Researcher: The surface this antibody Fv covers spans helices, strands, loops and the C-terminal tail of snaclec agkicetin-C subunit beta-like, from Labridae, whose sequence here may be a single domain.

The target is: MEAVLVKENKTWEEALEYCRDRQSDLVSLMFEAAQKEVLKISNNSQTAQVWTGLRNLADSWLWVDGEKMMYQAWKGDEMPRCPALRHRCGALLPKEGRWESWDCTKKLNFVCHKFGGGN

The starting design, numbered sequentially along each chain, is: VH: QVQLVESGGGVVQPGRSLRLSCAASGFTLSNFNMHWVRQAPGKGLEWVAIIRRLFGRQYYADSVKGRFTISRDNSKNTLHLQMNSLRAEDTAIYYCARLPTGYFGGNYNSDGFVWGQGTTVTVSS VL: QSVLTQPPSVSEAPRQRVTISCSGSSSNIDPDDVNWYQQFPGKAPKLLIYYANKRASGVSDRFSGSKSGTSASLAISGLQSEDEAYYYCAAWDSSRFRMVFGGGTKLTVL

Computed backbone of the complex, before any changes:
């Protein structure tokens, strides 16, 4: 898996749009190996957390790129249930190697999957 | 500029196999989620399969799961649908397509969403 | 049986407005977006609307889309005879990991 850390501060929606404009998506951490690879590049982040493709919609945590959630690394070993309306986006804490629900309007560095070629 | 051209359709007996191809031009096929969609005579559109850009994961409609395989050949910029154990109800025009999948399906901003013109598969005795 | 439900047909007079409904569920339309396709007889489908309300390139502003909860609508204003076609909604189903289509709606311009 090839992931790209973007050292620009964007809201979750802005970050998603950035990745999708480049034929990519916010990263999915669907396997432990993918998590480890993304953690490694995220050590260079300018923010304490980085945005990922985790999103809560209609009571479900999902990867926005449509991949199955087969691996989980929630902080406190507990999936957030019924997160506050603003806290329905998932961030990775690179120092802890854990996920947390976070305020989608906060501007963070973020990780995309490898960018696609233009055409 | 962006174009998809299907081939490989034909008339086959039930239980036989057929392989469809879809040649892409004007874009690199592996940079996008790619779909097969079919339409039986006089019926609506039925989604068949996707091969995803990321990780190359494949997902299938229940009606074809275990019998059909979507794949891509990046060196030839072609998409394929291997159809095994064909049944009469598989009779349809088969389209390959570069489509918006959905918010959680890996949507991309692009004006290159396109359908091919289709290739006809007829499964009859 | 389509996972998404559309009326089989709708009709309206020229220059009027018509809406085509699409009913889904909390595993597709509600948490996700909906796309709309136009298909003329003998032709491949054409994308009209994606992300529920964004028009594809080259699509007239007479076409608009919306969604609310588990339902979506395609609206066509200023109806013209060339709008006669089949219209399909489609959405990604996040619980089944597959795209689902509605059964299609035949639009007749009276």
């Amino acid at each position: 898996m090839e992931a790209v850390l973007v050292k620009e501060n964007k809201t979750w929606e802005e970050a998603l749009e950035y990745c999708r404009d480049r034929q990519s998506d916010l990263v999915s951490l669907m396997f432990e190996a993918a998590q480890k690879e993304v953690l490694k590049i995220s050590n260079n982040s300018q923010t304490a957390q980085v945005w990922t493709g985790l999103r809560n919609l209609a009571d479900s945590w999902l990867w926005v790129d449509g991949e199955k959630m087969m691996y989980q690394a929630w902080k406190g070993d507990e999936m957030p249930r019924c997160p506050a309306l603003r806290h329905r986006c998932g961030a990775l804490l690179p120092k802890e190697g854990r996920w947390e629900s976070w305020d989608c309007t906060k501007k963070l560095n973020f990780v995309c999957h490898k960018f696609g070629g233009g055409n | 500029q962006v174009q998809l051209v299907e081939s490989g359709g034909g008339v086959v007996q039930p239980g036989r196999s057929l392989r469809l191809s879809c040649a892409a031009s004007g874009f690199t096929l592996s940079n996008f989620n790619m779909h097969w969609v079919r339409q039986a005579p006089g019926k609506g559109l039925e989604w068949v399969a996707i091969i995803r850009r990321l990780f190359g994961r494949q997902y299938y409609a229940d009606s074809v799961k275990g019998r059909f395989t979507i794949s891509r050949d990046n060196s030839k910029n072609t998409l394929h649908l291997q159809m095994n154990s064909l049944r009469a109800e598989d009779t349809a025009i088969y389209y390959c397509a570069r489509l918006p999948t959905g918010y959680f399906g890996g949507n991309y901003n692009s004006d290159g969403f396109v359908w091919g013109q289709g290739t006809t598969v007829t499964v009859s005795s | 049986q389509s996972v998404l439900t559309q009326p089989p047909s709708v009709s309206e007079a020229p220059r009027q407005r018509v809406t085509i409904s699409c009913s889904g569920s909390s595993s597709n339309i509600d948490p996700d977006d909906v796309n709309w396709y136009q298909q003329f007889p003998g032709k491949a489908p054409k994308l009209l609307i994606y992300y529920a309300n964004k028009r594809a390139s080259g699509v007239s502003d007479r076409f608009s889309g919306s969604k609310s909860g588990t339902s979506a609508s395609l609206a066509i204003s200023g109806l013209q005879s060339e709008d006669e076609a089949y219209y399909y909604c489609a959405a990604w189903d996040s619980s089944r990991f597959r795209m689902v289509f509605g059964g299609g709606t035949k639009l007749t311009v009276l």

How do they meet?

Modeller: Every structure and outcome here is a computed prediction, not a measurement. Heavy CDR-H2 lies against the target's Met30, Asp65, Glu67 and His113, while CDR-H3 covers Arg20 and a hydrophobic patch around Leu57 and Val64. CDR-H1 meets the tail, and the light chain touches target Leu57, Gly66 and Lys68.

Researcher: What does light Ser94Asp do in CDR-L3?

Modeller: Predicted affinity decreases. Both side chains only graze target Leu62, where a carboxylate may be an awkward neighbour. Farther off, heavy Arg53 loses its hydrogen bond to the target's Gln23 backbone. We keep the starting design.

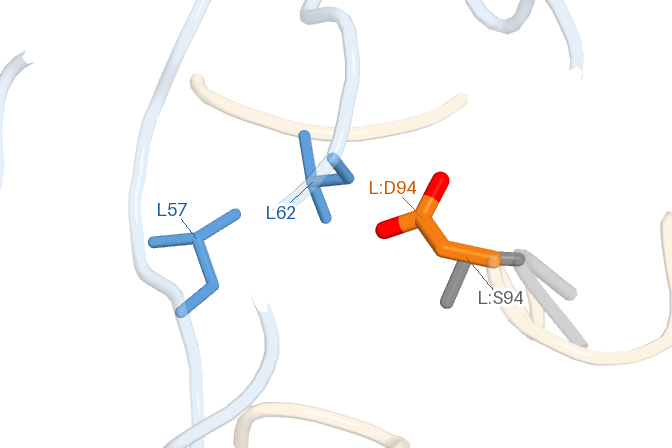
Light Ser94Asp near target Leu57 and Leu62, with the old side chain gray, the new one orange and target residues blue. Here and below, any dashes link polar atoms that lie close in one sampled model; the text counts only contacts that most of the models share.

Researcher: And heavy Gly102Ala in CDR-H3, with light Asp30Asn in CDR-L1?

Modeller: Predicted affinity is about the same. Gly102 only skims target Arg20, whereas alanine packs on target Asp65, and light Asn30 comes just within reach of target Leu57. The pose shifts, and hydrogen bonds to the target's Gln23 and Gly117 backbones go, perhaps cancelling any gain. Neither substitution stays.

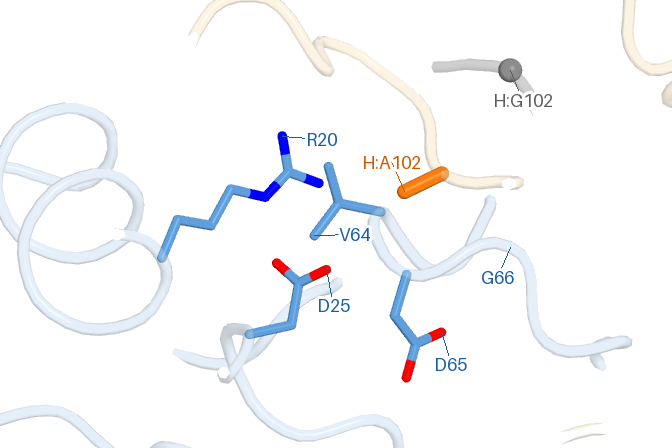
Heavy Gly102Ala near target Arg20 and Asp65, with the old binder laid onto the new pose.

Researcher: What about heavy Asn31Tyr in CDR-H1 and heavy Leu54Val in CDR-H2?

Modeller: This variant is neither a better nor a poorer predicted binder. Tyr31 keeps asparagine's contacts with target Gly116 and Gly117 and adds packing on the latter. The shorter Val54 still touches target His113 but no longer reaches Asp65. The effects may offset each other, and the working design is unchanged.

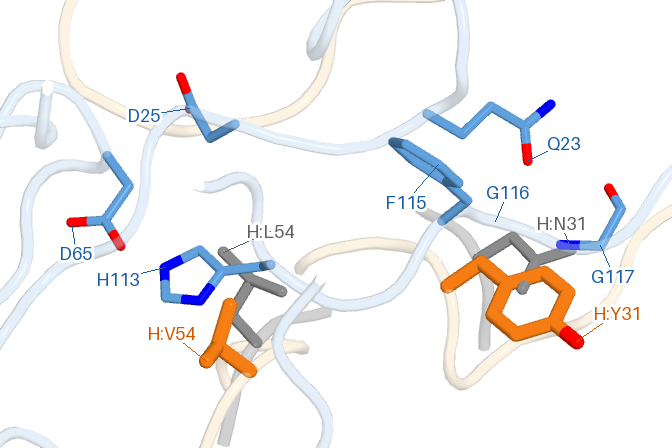
Heavy Asn31Tyr and Leu54Val with target Asp65, His113, Gly116 and Gly117.

Researcher: How does heavy Arg52Ile fare alongside light Pro31Leu?

Modeller: Predicted affinity decreases sharply, and the binder cannot be placed reliably. In the working design, Arg52 of CDR-H2 forms a salt bridge with target Glu67 and a hydrogen bond to the Asp65 backbone, which an isoleucine side chain cannot do. Light Pro31 rests on target Leu57 and probably stiffens CDR-L1. Either loss could be responsible, and both substitutions are dropped.

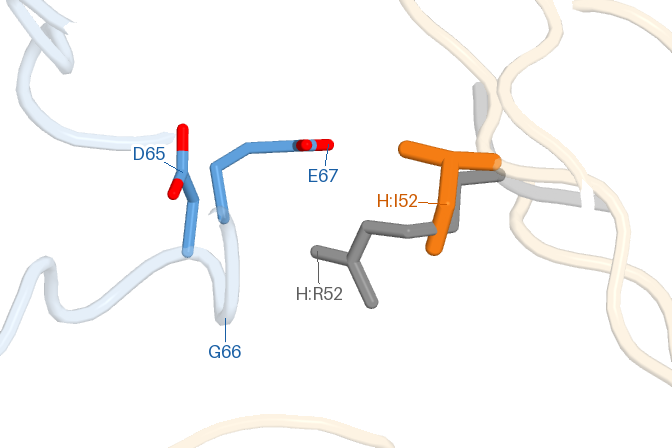
Heavy Arg52Ile near target Asp65, Gly66 and Glu67, with the variant laid onto the earlier design's pose.

Researcher: Take heavy Leu54Tyr with light Ser94Ile.

Modeller: That is a better predicted binder, and it becomes the working design. Tyr54 preserves leucine's packing on target Asp65 and His113, and also reaches Asp25, packing on it and hydrogen bonding to its side chain and backbone. A ring tipped with a hydroxyl seems suited to this polar site. Light Ile94, like serine, only brushes target Leu62, though the pairing leaves its share uncertain.

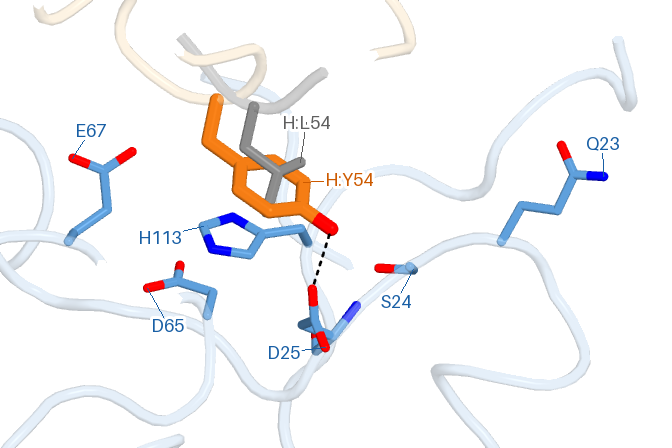
Heavy Leu54Tyr among target Asp25, Asp65 and His113.

Researcher: What happens with heavy Gly112Ser in CDR-H3?

Modeller: Predicted affinity hardly moves. Glycine's faint contact with target Asn119 disappears, and serine finds no regular partner. Heavy Tyr103 gains contacts on the hydrophobic patch while heavy Tyr54 loses its bond to the Asp25 side chain, possibly an even trade. Glycine stays.

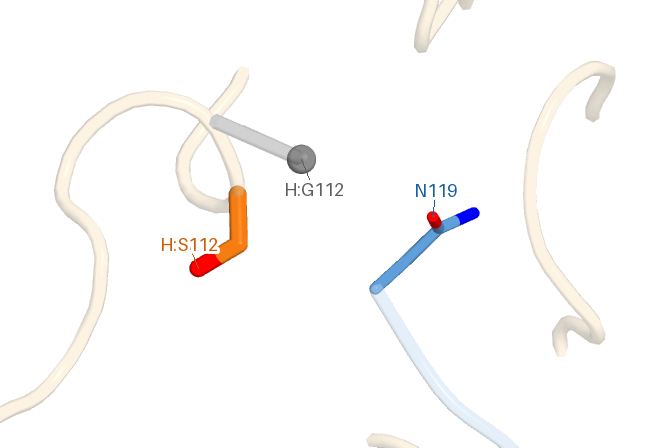
Heavy Gly112Ser with target Asn119.

Researcher: And heavy Arg53Phe combined with heavy Phe104Arg?

Modeller: It is a much poorer predicted binder, with no dependable docking arrangement. Arg53 had been hydrogen bonding to the target's Gln23 backbone, and Phe104 of CDR-H3 covering Leu57, Leu62 and Val64. The variant removes a hydrogen bond donor from one site and puts a charge at a hydrophobic one. Both look unfavourable, but I cannot separate them, and neither is kept.

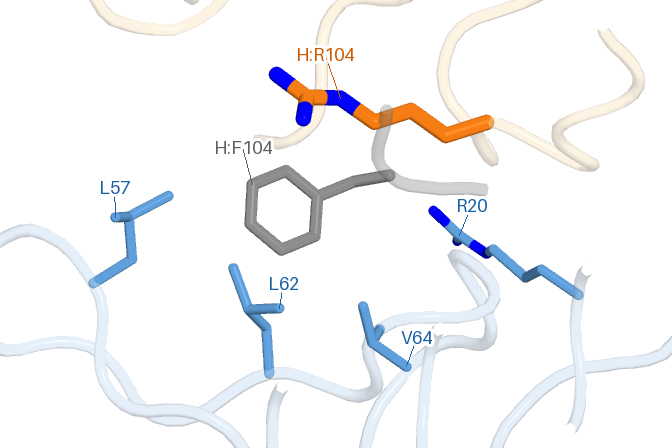
Heavy Phe104Arg near target Leu57, Leu62 and Val64, with the variant laid onto the earlier design's pose.

Researcher: What comes of heavy Phe55Met with heavy Asp111Val?

Modeller: Predicted affinity decreases, so we leave both behind. Phe55, in CDR-H2, sits in a pocket formed by target Met1, Met30, Phe31, Ala34, Glu67 and His113. Methionine retains only Met30 and Phe31, and the pose shifts, suggesting that a flexible chain fills the space less well. In CDR-H3, Val111 also loses aspartate's marginal contact with target Asn119.

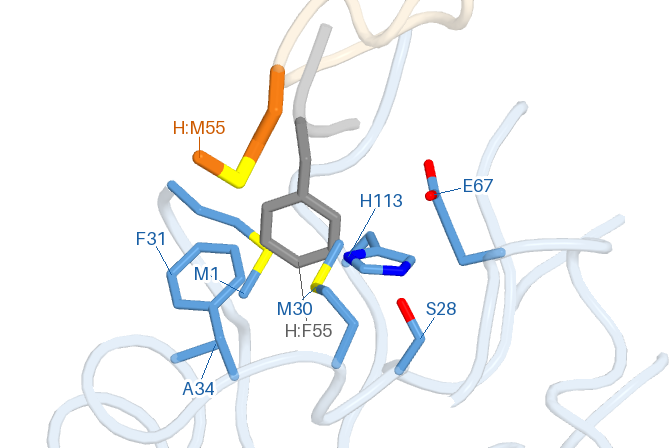
Heavy Phe55Met among target Met1, Met30, Phe31, Ala34, Glu67 and His113.

Researcher: How about heavy Tyr54Lys and heavy Tyr108Arg?

Modeller: Together they make a poorer predicted binder. Lysine might seem a match for the nearby aspartates, yet in the shifted pose it only grazes target Gln23 and Gly116, giving up tyrosine's hydrogen bonds and packing. In CDR-H3, Arg108 loses the packing on target Arg20 and finds no replacement. Both tyrosines remain.

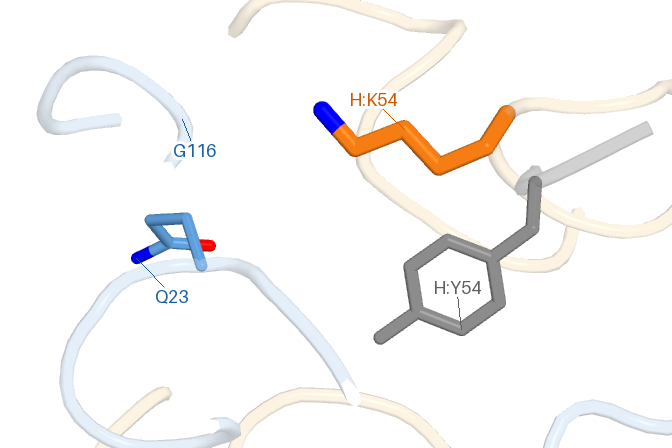
Heavy Tyr54Lys near target Gln23 and Gly116, with the old binder laid onto the new pose.

Researcher: What does heavy Tyr54Ile do alone?

Modeller: Predicted affinity decreases. Isoleucine packs on target His113 but misses Asp25 and Asp65. With nothing else substituted, this shows that Tyr54 contributes in its own right, probably through its reach and hydroxyl, so it stays.

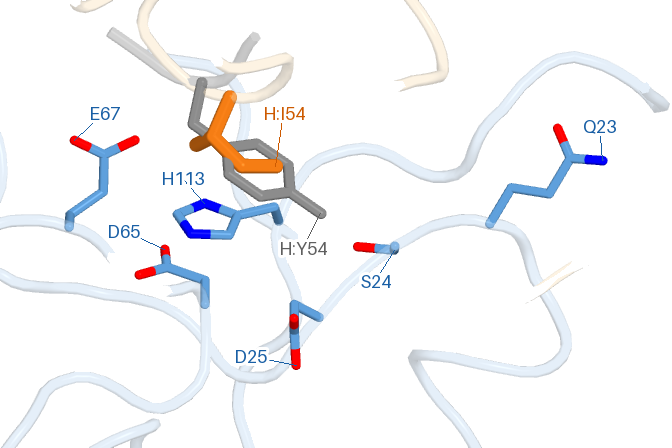
Heavy Tyr54Ile with target Asp25, Asp65 and His113.

Researcher: And heavy Arg52Thr with heavy Tyr54His?

Modeller: This is a poorer predicted binder than the working design, which stands. Thr52 scarcely reaches target Glu67, losing the salt bridge and the bond to the Asp65 backbone. His54 packs only on target His113, so a smaller ring does not reproduce tyrosine's contacts here. Heavy Arg57 and Arg53 pick up salt bridges to target Glu67 and Asp25, apparently too little compensation, and Arg53 approaches the like-charged target Arg20.

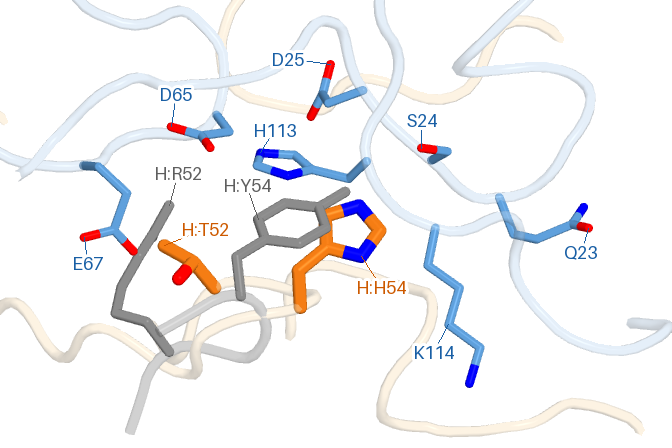
Heavy Tyr54His and Arg52Thr with target Asp25, Asp65, Glu67 and His113.

Researcher: What is the result of heavy Phe55Gln plus heavy Tyr108Glu?

Modeller: A large decrease in predicted affinity. The pose moves, and of phenylalanine's partners, glutamine keeps only target Met30. Glu108 forms no salt bridge with target Arg20, where tyrosine had packed. The underfilled pocket is a plausible cause, though glutamate near the target's acidic residues could contribute. We keep neither.

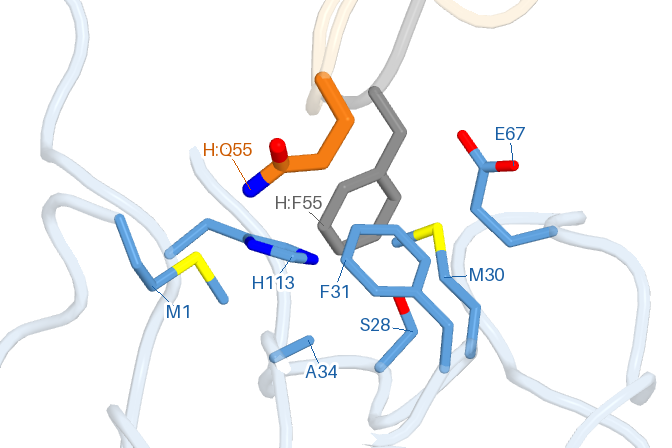
Heavy Phe55Gln with target Met1, Met30, Phe31, Ala34 and His113.

Researcher: What about heavy Phe113Tyr, at the end of CDR-H3?

Modeller: Predicted affinity increases, and this becomes the working design. Neither ring touches the target consistently, so direct contacts do not explain it. Elsewhere, heavy Arg57 gains packing on target Phe31, and heavy Tyr103 trades target Glu13 and Leu16 for Leu57 and Leu62. The hydroxyl may alter how the loop sits, but that is conjecture.

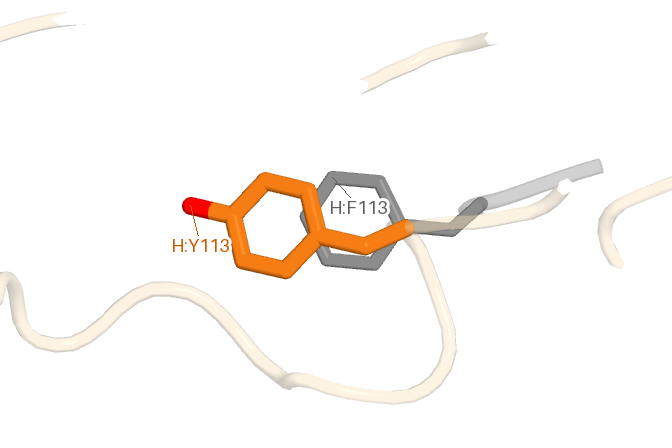
Heavy Phe113Tyr, with no target residue close enough to be drawn.

Researcher: How does heavy Tyr108Arg do by itself?

Modeller: Predicted affinity is essentially unchanged. Tyr108 now packs on target Arg20 and hydrogen bonds to Asp25, and arginine exchanges those contacts for salt bridges to Glu17 and Asp21. That points to heavy Lys54 as the likelier problem in the earlier pairing, although the background differs. We retain tyrosine.

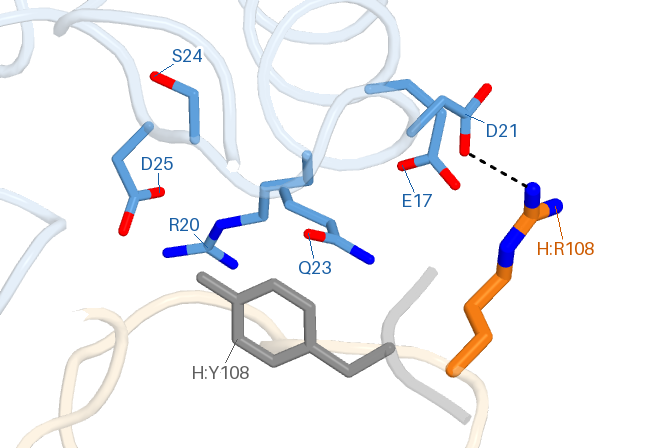
Heavy Tyr108Arg among target Glu17, Arg20, Asp21 and Asp25.

Researcher: And its neighbour, heavy Asn109Met?

Modeller: The variant is a poorer predicted binder and is set aside. Asn109 bonded to target Asp21 at the start but has no lasting contact in the working design, and methionine merely skims target Gln23. Heavy Tyr103 slips from target Leu57 and Leu62 back toward Glu13 and Leu16, so the effect may run through loop shape.

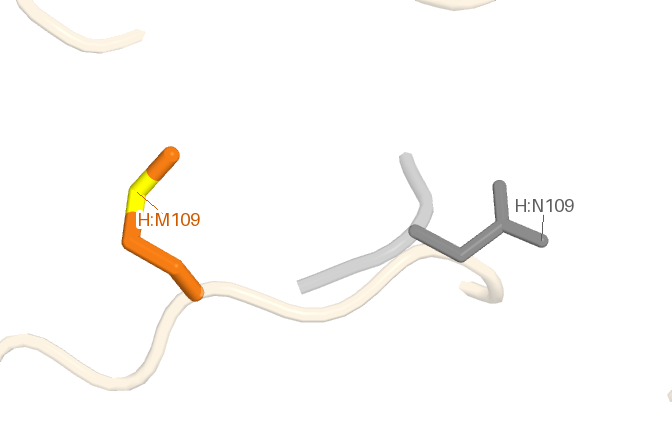
Heavy Asn109Met, with the old binder laid onto the new pose and no target residue near enough to draw.

Researcher: What does heavy Phe55Leu give?

Modeller: A far poorer predicted binder, so phenylalanine stays. Of the whole pocket, leucine contacts only target Phe31, and neighbouring heavy Arg53, Tyr54 and Arg57 lose contacts too. Hydrophobicity alone seems insufficient: the broad ring may both fill the pocket and position CDR-H2.

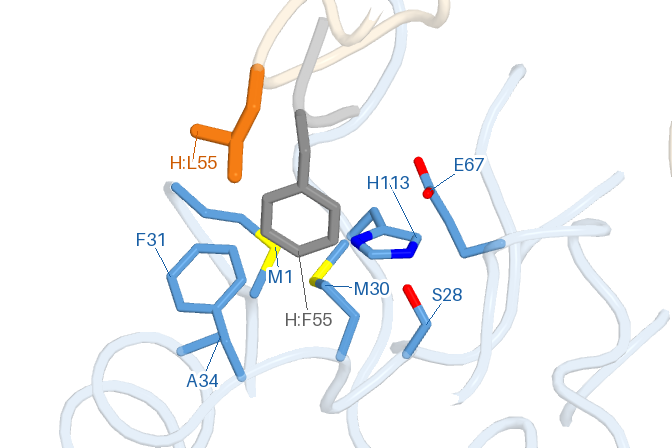
Heavy Phe55Leu with target Met1, Met30, Phe31, Ala34 and His113.

Researcher: And heavy Phe55Asn?

Modeller: Predicted affinity decreases steeply, and the substitution is discarded. Asparagine hydrogen bonds to target Glu67 but gives up all the ring's packing, while heavy Tyr54 loses its hold on target Asp25. New polar contacts along the loop do not appear to make up for the vacated pocket.

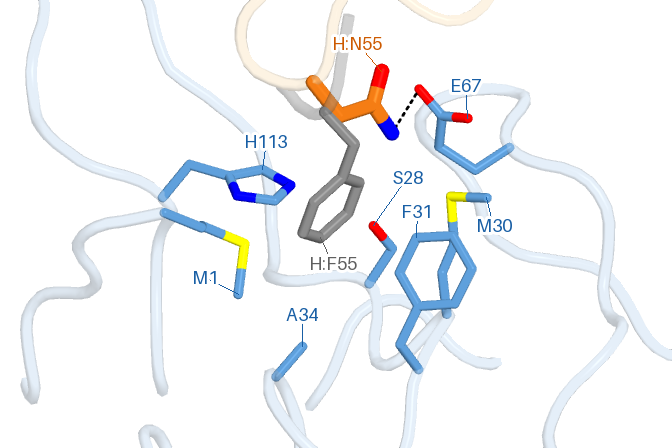
Heavy Phe55Asn with target Met30, Phe31, Glu67 and His113.

Researcher: Which design is best overall?

Modeller: The one carrying heavy Leu54Tyr, heavy Phe113Tyr and light Ser94Ile. It is a far better predicted binder than the start, with moderate confidence in its modelled interface.

Its sequence is: VH: QVQLVESGGGVVQPGRSLRLSCAASGFTLSNFNMHWVRQAPGKGLEWVAIIRRYFGRQYYADSVKGRFTISRDNSKNTLHLQMNSLRAEDTAIYYCARLPTGYFGGNYNSDGYVWGQGTTVTVSS VL: QSVLTQPPSVSEAPRQRVTISCSGSSSNIDPDDVNWYQQFPGKAPKLLIYYANKRASGVSDRFSGSKSGTSASLAISGLQSEDEAYYYCAAWDISRFRMVFGGGTKLTVL

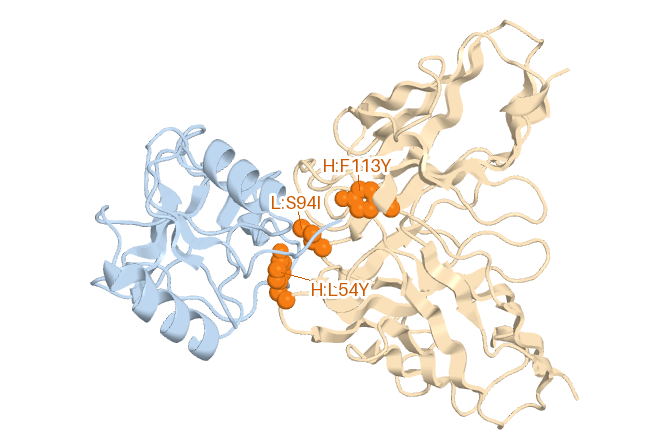
The final complex, with the target pale blue, the binder pale orange and side chains that differ from the start as orange spheres.

Researcher: So what does this target want from a binder?

Modeller: The predictions most clearly favor two aromatic residues in CDR-H2: heavy Phe55 filling the pocket at target Met30 and Phe31, and heavy Tyr54 packing and hydrogen bonding at target Asp25. Every replacement tried for either gives a poorer predicted binder.

They also support heavy Arg52 against target Glu67, heavy Arg53 at the Gln23 backbone and heavy Phe104 on the hydrophobic patch, though these were changed only in pairs. Heavy Tyr103 shares that patch but is untested. Heavy position 108 accepts tyrosine or arginine, and heavy Tyr113 and Asn109 seem to help indirectly.

The things to avoid are aspartate at light position 94, methionine at heavy position 109 and, above all, smaller or non-aromatic side chains at heavy position 55, even when they offer a new hydrogen bond.